The target is the phosphohistidine phosphatase SixA from Legionellaceae.

Target sequence: MKIYLVQHGESLDKEMDPQQSLSPKGINDIEKLGQYLDHNKTEIDHIFHSGKRRAEQSASILASHFSSLMESEIHPGLNPLDDVNPIVSEINQQQKDIMLVGHMPFLGKLVSKLVVLDEEKSLVAFVPGTITCLERTDAGKWQINWIRRPDK

Starting binder sequence: MSDGIEFNVDADLSSYDDEEVIAYAEWQRRGLEKYAGDSAYRYPIPARGLTAAQARAYIRLVAEEARRRSQ

The two are predicted to dock like this:
């Protein structure tokens, strides 16, 4: 069982765009990520996002690379400041391969809570457009499978 | 990674609103104090917490130090 944790692509700051839509670089980075996942025949059951514009846009771009029927969904509890523990419990109680499109520090805390059971031990430094693949072993323990960051 | 801790070497914070950058800086600082114990990453926090400007400065300090060590 695998899960995919994506920080949204680079977005415009609020002074330039109050909705913080993706920048041209953010769009390009997420499109390349989608192409990478498609080329590697990545399979996922669901794509969830926080509902913030930048996360929604990123999730929508990624969904277009999987299936014409794939749609991203808002999931509560994926905001930057949300407690990770409800999401950890949900992840551990299900068997589907899911993608979560969200934000720092939430995603960093989530990786650390799953892998080393301590959200404060930073294991992955997300930058916009980063994806981390986690895999649950047969023993029920989570491991970092791979990390991909966008090109400079 | 050393001690299992990875730092952000790219300090582009344009995607972070003020609330997010404060939370990220505080989380990063707590982890560094708990697991790295490295005085190079110390940053005094006022009694009322970090402002967004202080949080952005802290994250840049961490990224600069991490970048310097990777050379």
């Amino acid at each position: 069982m695998k899960i995919y944790l994506v920080q949204h692509g680079e977005s415009l700051d609020k002074e330039m765009d109050p909705q913080q839509s993706l920048s041209p670089k953010g769009i390009n980075d997420i499109e390349k990520l989608g192409q990478y996942l498609d080329h590697n025949k990545t399979e996922i059951d669901h794509i969830f996002h926080s509902g913030k514009r930048r996360a929604e846009q990123s999730a929508s771009i990624l969904a277009s690379h999987f299936s014409s029927l794939m749609e991203s969904e808002i999931h509560p509890g994926l905001n930057p400041l949300d407690d990770v523990n409800p999401i950890v419990s949900e992840i551990n109680q299900q068997q589907k391969d899911i993608m979560l499109v969200g934000h720092m520090p939430f995603l960093g805390k989530l990786v650390s809570k799953l892998v080393v059971l301590d959200e404060e031990k930073s294991l992955v430094a997300f930058v916009p457009g980063t994806i981390t693949c986690l895999e649950r072993t047969d023993a029920g323990k989570w491991q970092i499978n791979w990390i991909r960051r966008p090109d400079k | 990674m050393s001690d299992g801790i990875e730092f952000n070497v790219d300090a582009d914070l344009s995607s972070y609103d003020d609330e997010e950058v404060i939370a990220y800086a505080e989380w990063q600082r707590r982890g560094l104090e708990k697991y790295a114990g490295d005085s190079a990453y110390r940053y005094p926090i006022p009694a009322r917490g970090l402002t967004a400007a202080q949080a952005r400065a802290y994250i840049r300090l961490v990224a600069e130090e991490a970048r310097r060590r990777s050379q």

All structures and binding outcomes described here were computed, not measured.

## Trial 1: F7M+K34E+Y35P

In the binder's second helix, Lys34 formed a salt bridge with target Asp118, while Tyr35 hydrogen-bonded to Asp118 and lay against it, Glu120 and Lys121. Phe7, in a loop, only grazed target Ala125. The three mutations together were predicted to destabilize the complex, and no reliable binding mode emerged. Glutamate may have been repelled by Asp118, and proline may have disturbed the helix, but their effects could not be separated.

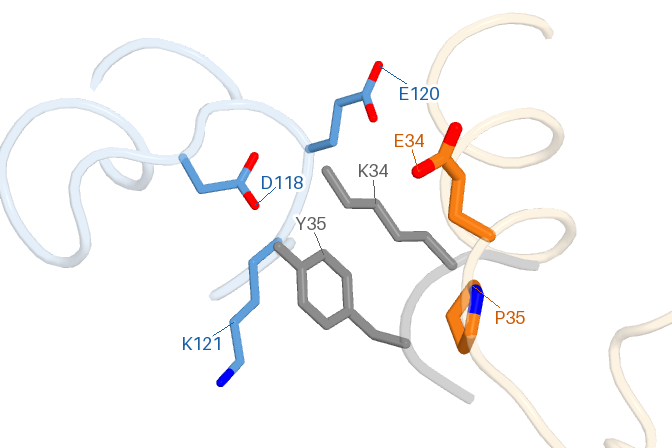
Y35P and K34E on the earlier pose near target Asp118, Glu120 and Lys121, with old side chains gray, new ones orange and target residues blue. Only one of the repeated predictions is pictured each time, with dashes for its possible hydrogen bonds; some don't hold up in repeat predictions, and the text doesn't count them.

## Trial 2: W27K

Binder Trp27, in the second helix, rested against target Met104, Pro105, Gly108, Lys109 and Ser122 and hydrogen-bonded to the backbone of Glu119. Predicted binding was reduced with lysine, and the binder could not be placed with confidence. A flexible, charged chain probably could not replace the broad indole ring.

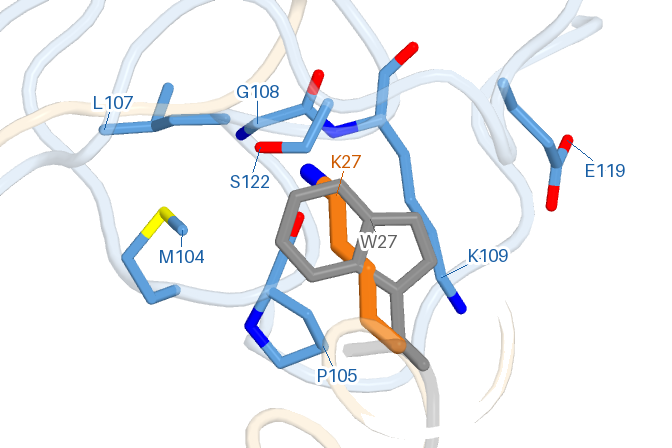
W27K on the earlier pose, among target Met104, Pro105, Gly108, Lys109 and Glu119.

## Trial 3: E6M

From a binder loop, Glu6 hydrogen-bonded with target Ser122 and the Ala125 backbone, touched Val124 and formed a salt bridge with Arg149. The methionine variant was predicted to bind worse and had no dependable pose. Losing the carboxylate, which could both pair with arginine and accept hydrogen bonds, was a plausible cause.

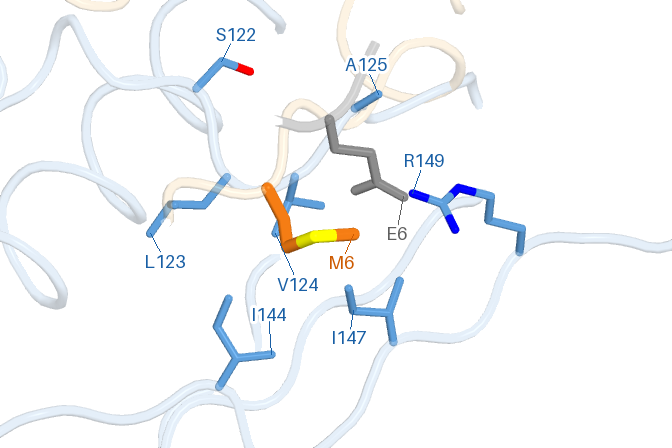
E6M on the earlier pose, near target Ser122, Val124, Ala125 and Arg149.

## Trial 4: S70A

Ser70, at the end of the binder's third helix, had no lasting contact with the target. Predicted binding was essentially unchanged, and the starting sequence remained the working design. Alanine stayed clear of the target too, and small contact shifts elsewhere had no evident net effect.

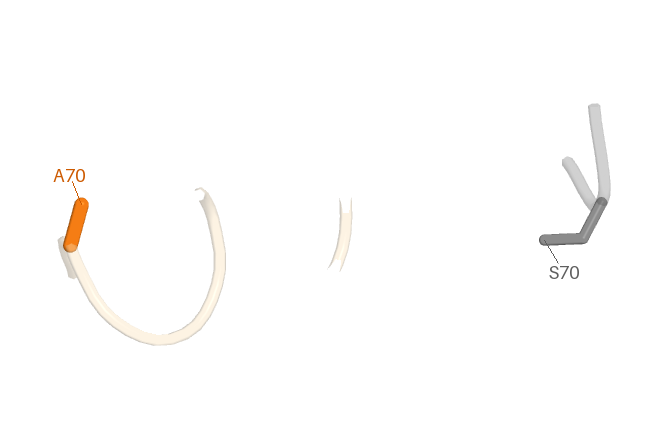
S70A, with the old binder laid onto the new pose and no target residue close enough to draw.

## Trial 5: G31N

Gly31, in the binder's second helix, only brushed target Glu120. Asparagine was predicted to stabilize the complex greatly, and this variant became the working design. Asn31 hydrogen-bonded to the Glu120 backbone, which glycine had no side chain to reach. The pose also shifted: binder Asp17 gained salt bridges with target Lys52 and Arg54, and binder Asp12 moved away from the like charge of target Glu10. The gain probably reflected both the new bond and this reseating.

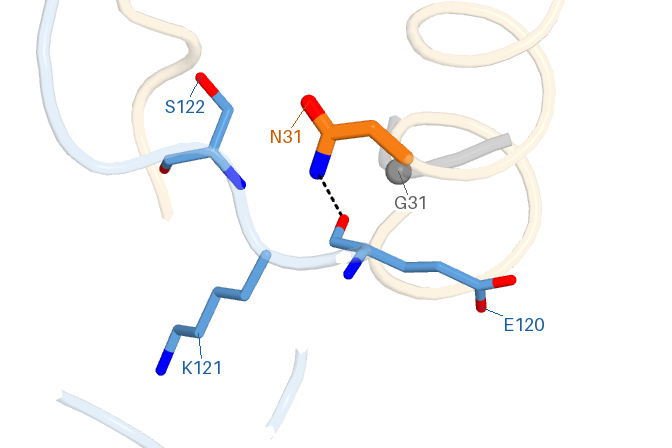
G31N beside target Glu120, Lys121 and Ser122.

## Trial 6: N8D+A47G+G49N

Binder Ala47, in a loop, touched target Arg149, whereas Asn8, in another loop, and Gly49, in the second strand, made no persistent contact. The variant scored above the working design and replaced it. None of the new residues engaged the target steadily, although binder Pro46 now met target Val127 and a few other contacts disappeared. The contacts did not explain the gain, and no single mutation could be credited.

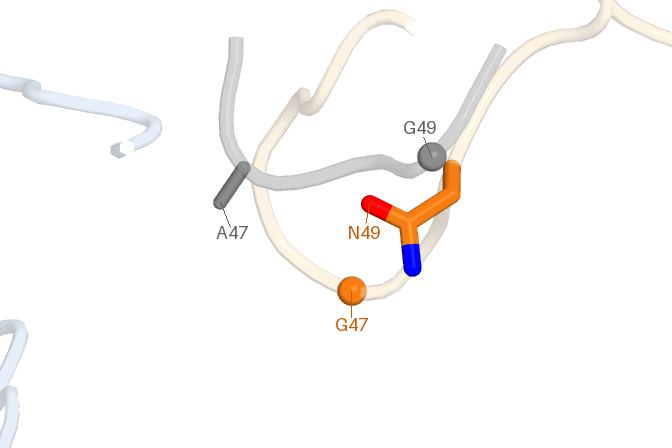
A47G and G49N, with the old binder laid onto the new pose and no target residue within drawing range.

## Trial 7: Y41E

The binder's loop residue Tyr41 leaned on target Lys121 and hydrogen-bonded to the Ser122 backbone. The glutamate variant was expected to be a much weaker binder. Glu41 did not engage the target, and binder Pro44 lost its hold on target Ser122, Leu123 and Val124. The tyrosine's long ring and hydroxyl seemed to anchor this whole stretch.

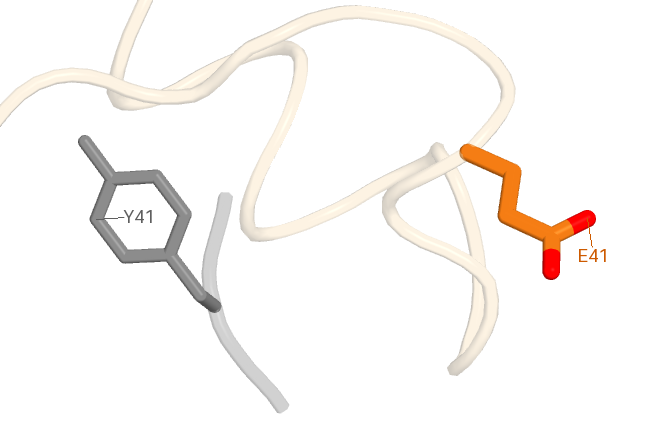
Y41E, with the old binder laid onto the new pose and no target residue near enough to show.

## Trial 8: P44K

Pro44, in the binder's first strand, sat against target Ser122, Leu123 and Val124. Lysine was predicted to destabilize the complex. It touched only Leu123, and binder Tyr41 lost its contacts as well. The compact proline ring probably suited this partly nonpolar surface, and positions 41 and 44 appeared to support each other.

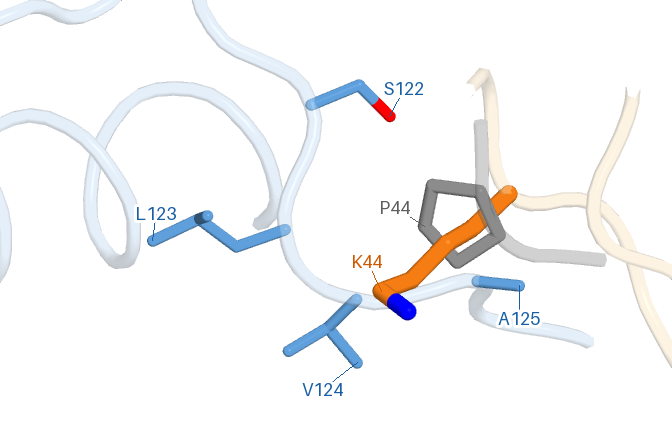
P44K beside target Ser122, Leu123, Val124 and Ala125.

## Trial 9: E19P

Glu19, early in the binder's second helix, made only glancing contact with target Leu81. Predicted binding was sharply reduced with proline. Pro19 still skimmed Leu81, but binder Ser15 lost its hydrogen bonds to target Ser11, and binder Tyr16 left target Met104. Proline's constrained backbone may have displaced the preceding loop.

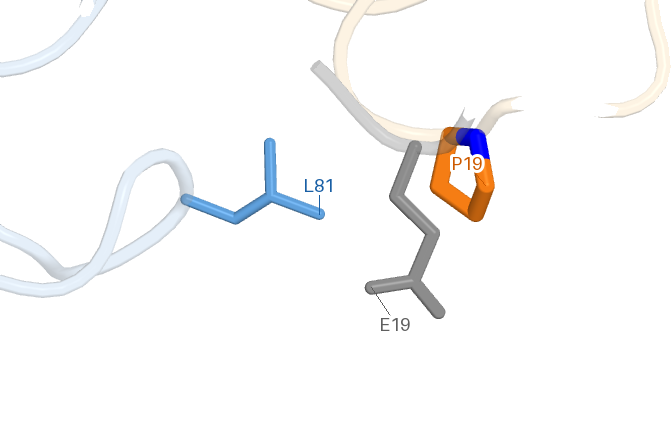
E19P next to target Leu81.

## Trial 10: E20D

Binder Glu20, in the same helix, formed a salt bridge with target Arg54, touched Pro80 and hydrogen-bonded to His103. The variant scored about level with the working design and was not kept. The shorter Asp20 retained only the Pro80 contact. Binder Asp17 may have compensated, since it still paired with Arg54 and gained a hydrogen bond to target Gln20.

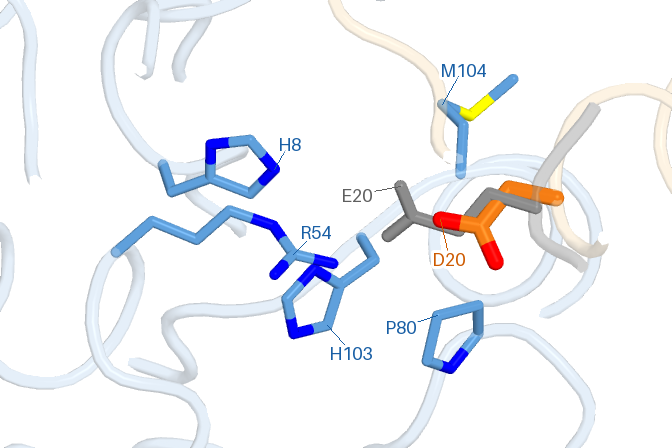
E20D among target Arg54, Pro80 and His103.

## Trial 11: Y35N+Y41K+P46M

Binder Tyr35 hydrogen-bonded to target Asp118, Tyr41 to the Ser122 backbone, and both lay against Lys121. In a binder loop, Pro46 touched target Ala125 and Val127. The combination was predicted to bind much worse. Asn35 and Met46 made only faint contact, Lys41 had none that lasted, and binder Asn31 lost its hydrogen bond to target Glu120. Removing both aromatic rings around Lys121 was a likely contributor, though the mutations were not isolated.

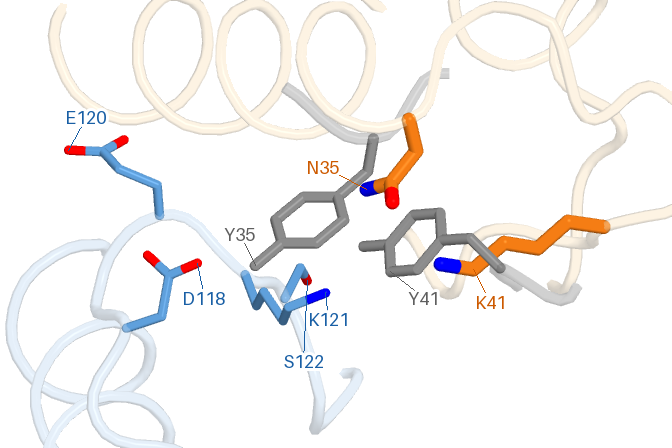
Y35N and Y41K near target Asp118, Glu120, Lys121 and Ser122.

## Trial 12: Y16M

Tyr16, in the loop before the binder's second helix, hydrogen-bonded to target Gln7 and touched Met104 and Pro128. Predicted binding was improved, and the methionine variant became the working design. Met16 only grazed Met104, so added contacts could not account for the result. A slimmer, more flexible side chain may simply have been easier to accommodate.

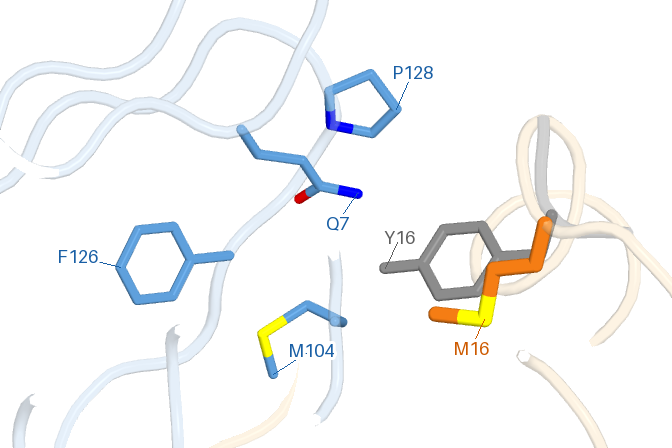
Y16M near target Gln7, Met104, Phe126 and Pro128.

## Trial 13: Y41H

Binder Tyr41 still lay along target Lys121 and hydrogen-bonded to the Ser122 backbone. With histidine, the variant scored far below the working design. His41 found no stable partner, the pose shifted, and binder Pro44 again came away from the target. Aromatic character alone was apparently insufficient without tyrosine's size and reach.

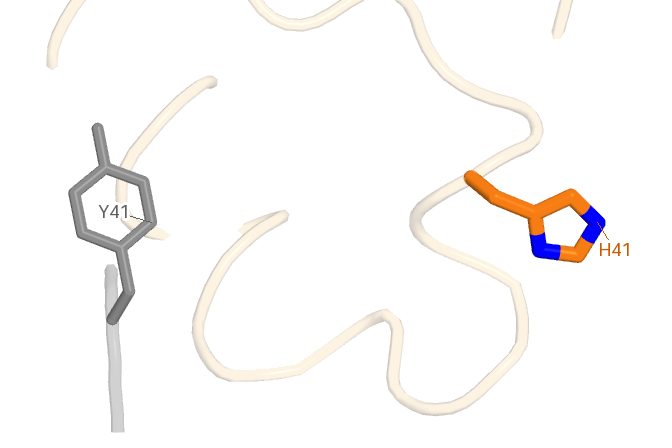
Y41H, with the old binder laid onto the new pose and no target residue close enough to appear.

## Trial 14: A23M+W27V+N31H

Along the binder's second helix, Ala23 touched target Leu81 and Pro105, Trp27 covered the patch from Met104 to Lys109, and Asn31 hydrogen-bonded to the Glu120 backbone. The mutations were predicted to destabilize the complex severely. The binder took a different pose, with Met23 against target Asn28, Glu31 and Lys32, Val27 against target Ile27, Glu31 and Ile61, and His31 unengaged. Altering this helix face probably spoiled its fit to the original site, though no one mutation could be blamed.

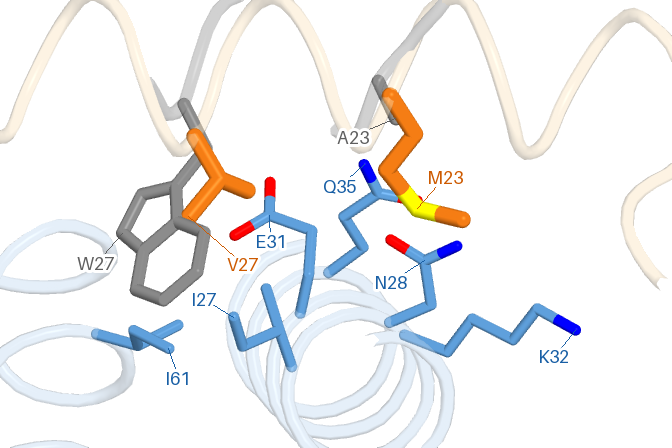
W27V and A23M, with the old binder laid onto the new pose, near target Ile27, Asn28, Glu31, Lys32 and Ile61.

## Trial 15: W27E

In the working design, binder Trp27 retained its contacts around target Met104, Pro105 and Lys109 and its hydrogen bond to the Glu119 backbone. The glutamate variant was predicted to bind far worse, and its placement was uncertain. With both charges now disfavored, the site seemed to need the large nonpolar ring and its hydrogen-bond donor.

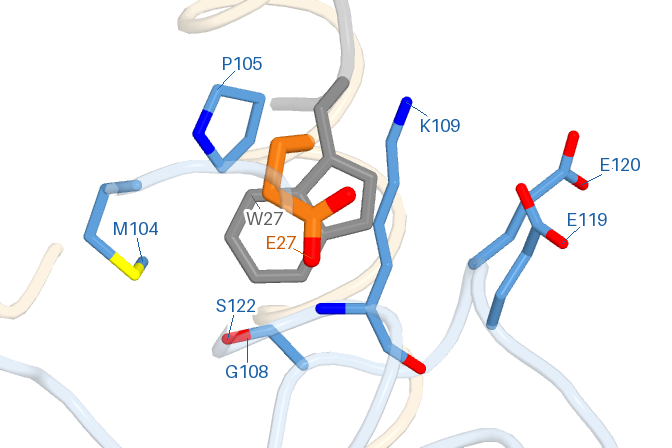
W27E on the earlier pose, among target Met104, Pro105, Lys109 and Glu119.

## Trial 16: S15T+Y24N+P44A

Binder Ser15, in a loop, touched target Glu10 and Pro128 and hydrogen-bonded to the Ser11 backbone. Binder Tyr24, in the second helix, lay on target Met104 and Pro105, and Pro44 on Ser122 through Val124. Predicted binding was greatly reduced, and no trustworthy pose was found. Shrinking the side chains at 24 and 44 may have weakened separate nonpolar patches at once, but individual effects remained unknown.

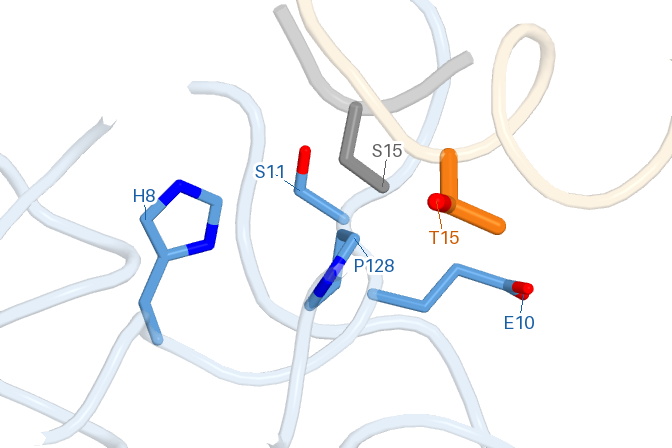
S15T near target His8, Glu10, Ser11 and Pro128.

## Trial 17: E19L

Binder Glu19 now rested against target Leu81. Leucine left predicted binding about the same and was not carried forward. Leu19 kept that contact, suggesting that the charge was dispensable and that the earlier proline result arose from backbone geometry.

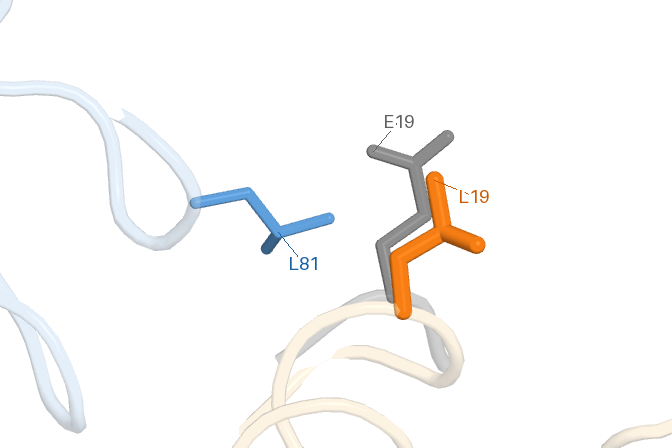
E19L next to target Leu81.

## Trial 18: I45A

Ile45, in the binder's first strand, made only marginal contact with target Ala125. The alanine variant was expected to be a weaker binder. Ala45 touched Ala125 just as lightly, so direct contact offered no explanation. The branched isoleucine may have supported the strand or the binder's fold.

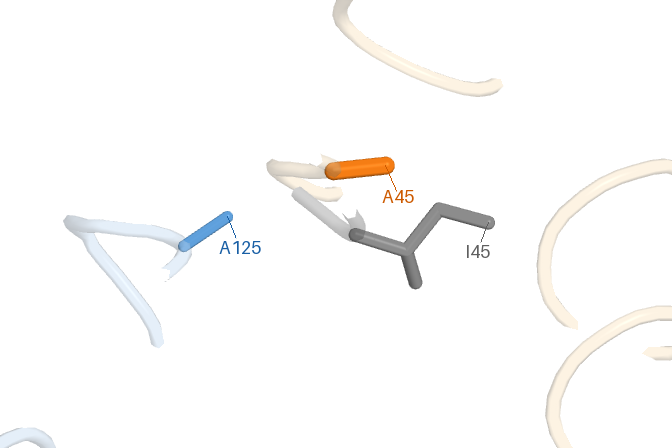
I45A beside target Ala125.

## Trial 19: Y24W

Binder Tyr24 lay over target Met104 and Pro105. The tryptophan variant scored below the working design. Trp24 touched the same residues, while binder Pro44 lost contact with target Val124. The larger ring may have nudged the binder out of position without reaching anything new.

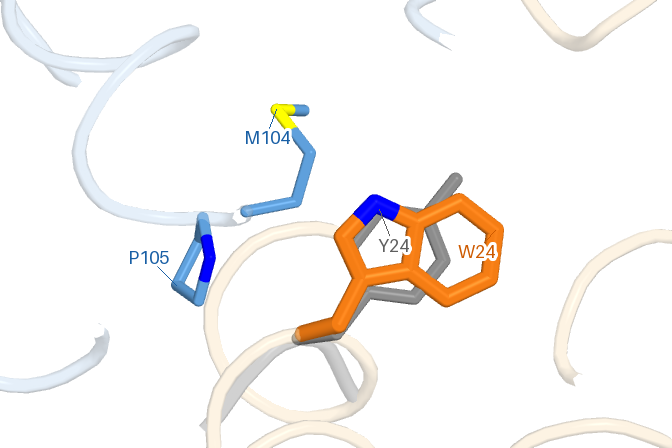
Y24W against target Met104 and Pro105.

## The final design and what the target wants

The best design came from trial 12 and carried N8D+Y16M+G31N+A47G+G49N. It was predicted to bind far better than the start, with a confidently modelled interface.

Final binder sequence: MSDGIEFDVDADLSSMDDEEVIAYAEWQRRNLEKYAGDSAYRYPIPGRNLTAAQARAYIRLVAEEARRRSQ

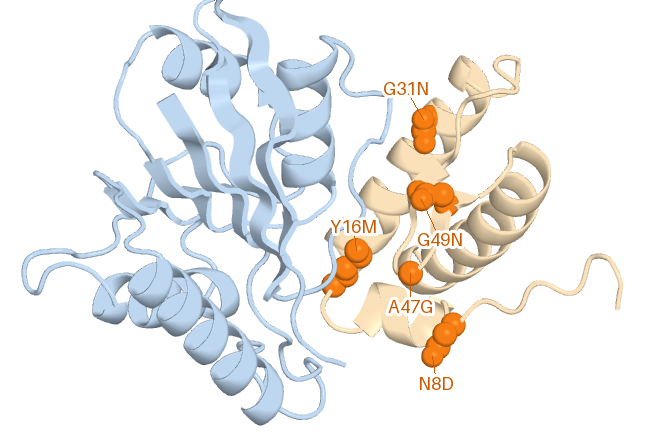
The final complex, with the target pale blue, the binder pale orange and side chains that differ from the start as orange spheres.

The predictions favored an interface built on the binder's second helix. They favored tryptophan at 27 over the target's Met104 to Lys109 patch, tyrosine rather than tryptophan at 24, and asparagine at 31 to reach the target's Glu120 backbone. Binder Arg30, Lys34 and Tyr35 complemented the acidic target residues Asp118 and Glu120, and binder Asp17 and Glu20 met target Arg54, though these pairings were less directly tested.

Outside the helix, the predictions favored tyrosine at 41 and proline at 44 against target Lys121 through Val124, isoleucine over alanine at 45, and methionine over tyrosine at 16. Glutamate at 6 mattered in the starting pose, although it was not among the final contacts. Leucine at 19, aspartate at 20 and alanine at 70 were tolerated. The substitutions most clearly disfavored were a charge at 27, glutamate or histidine at 41, and proline at 19.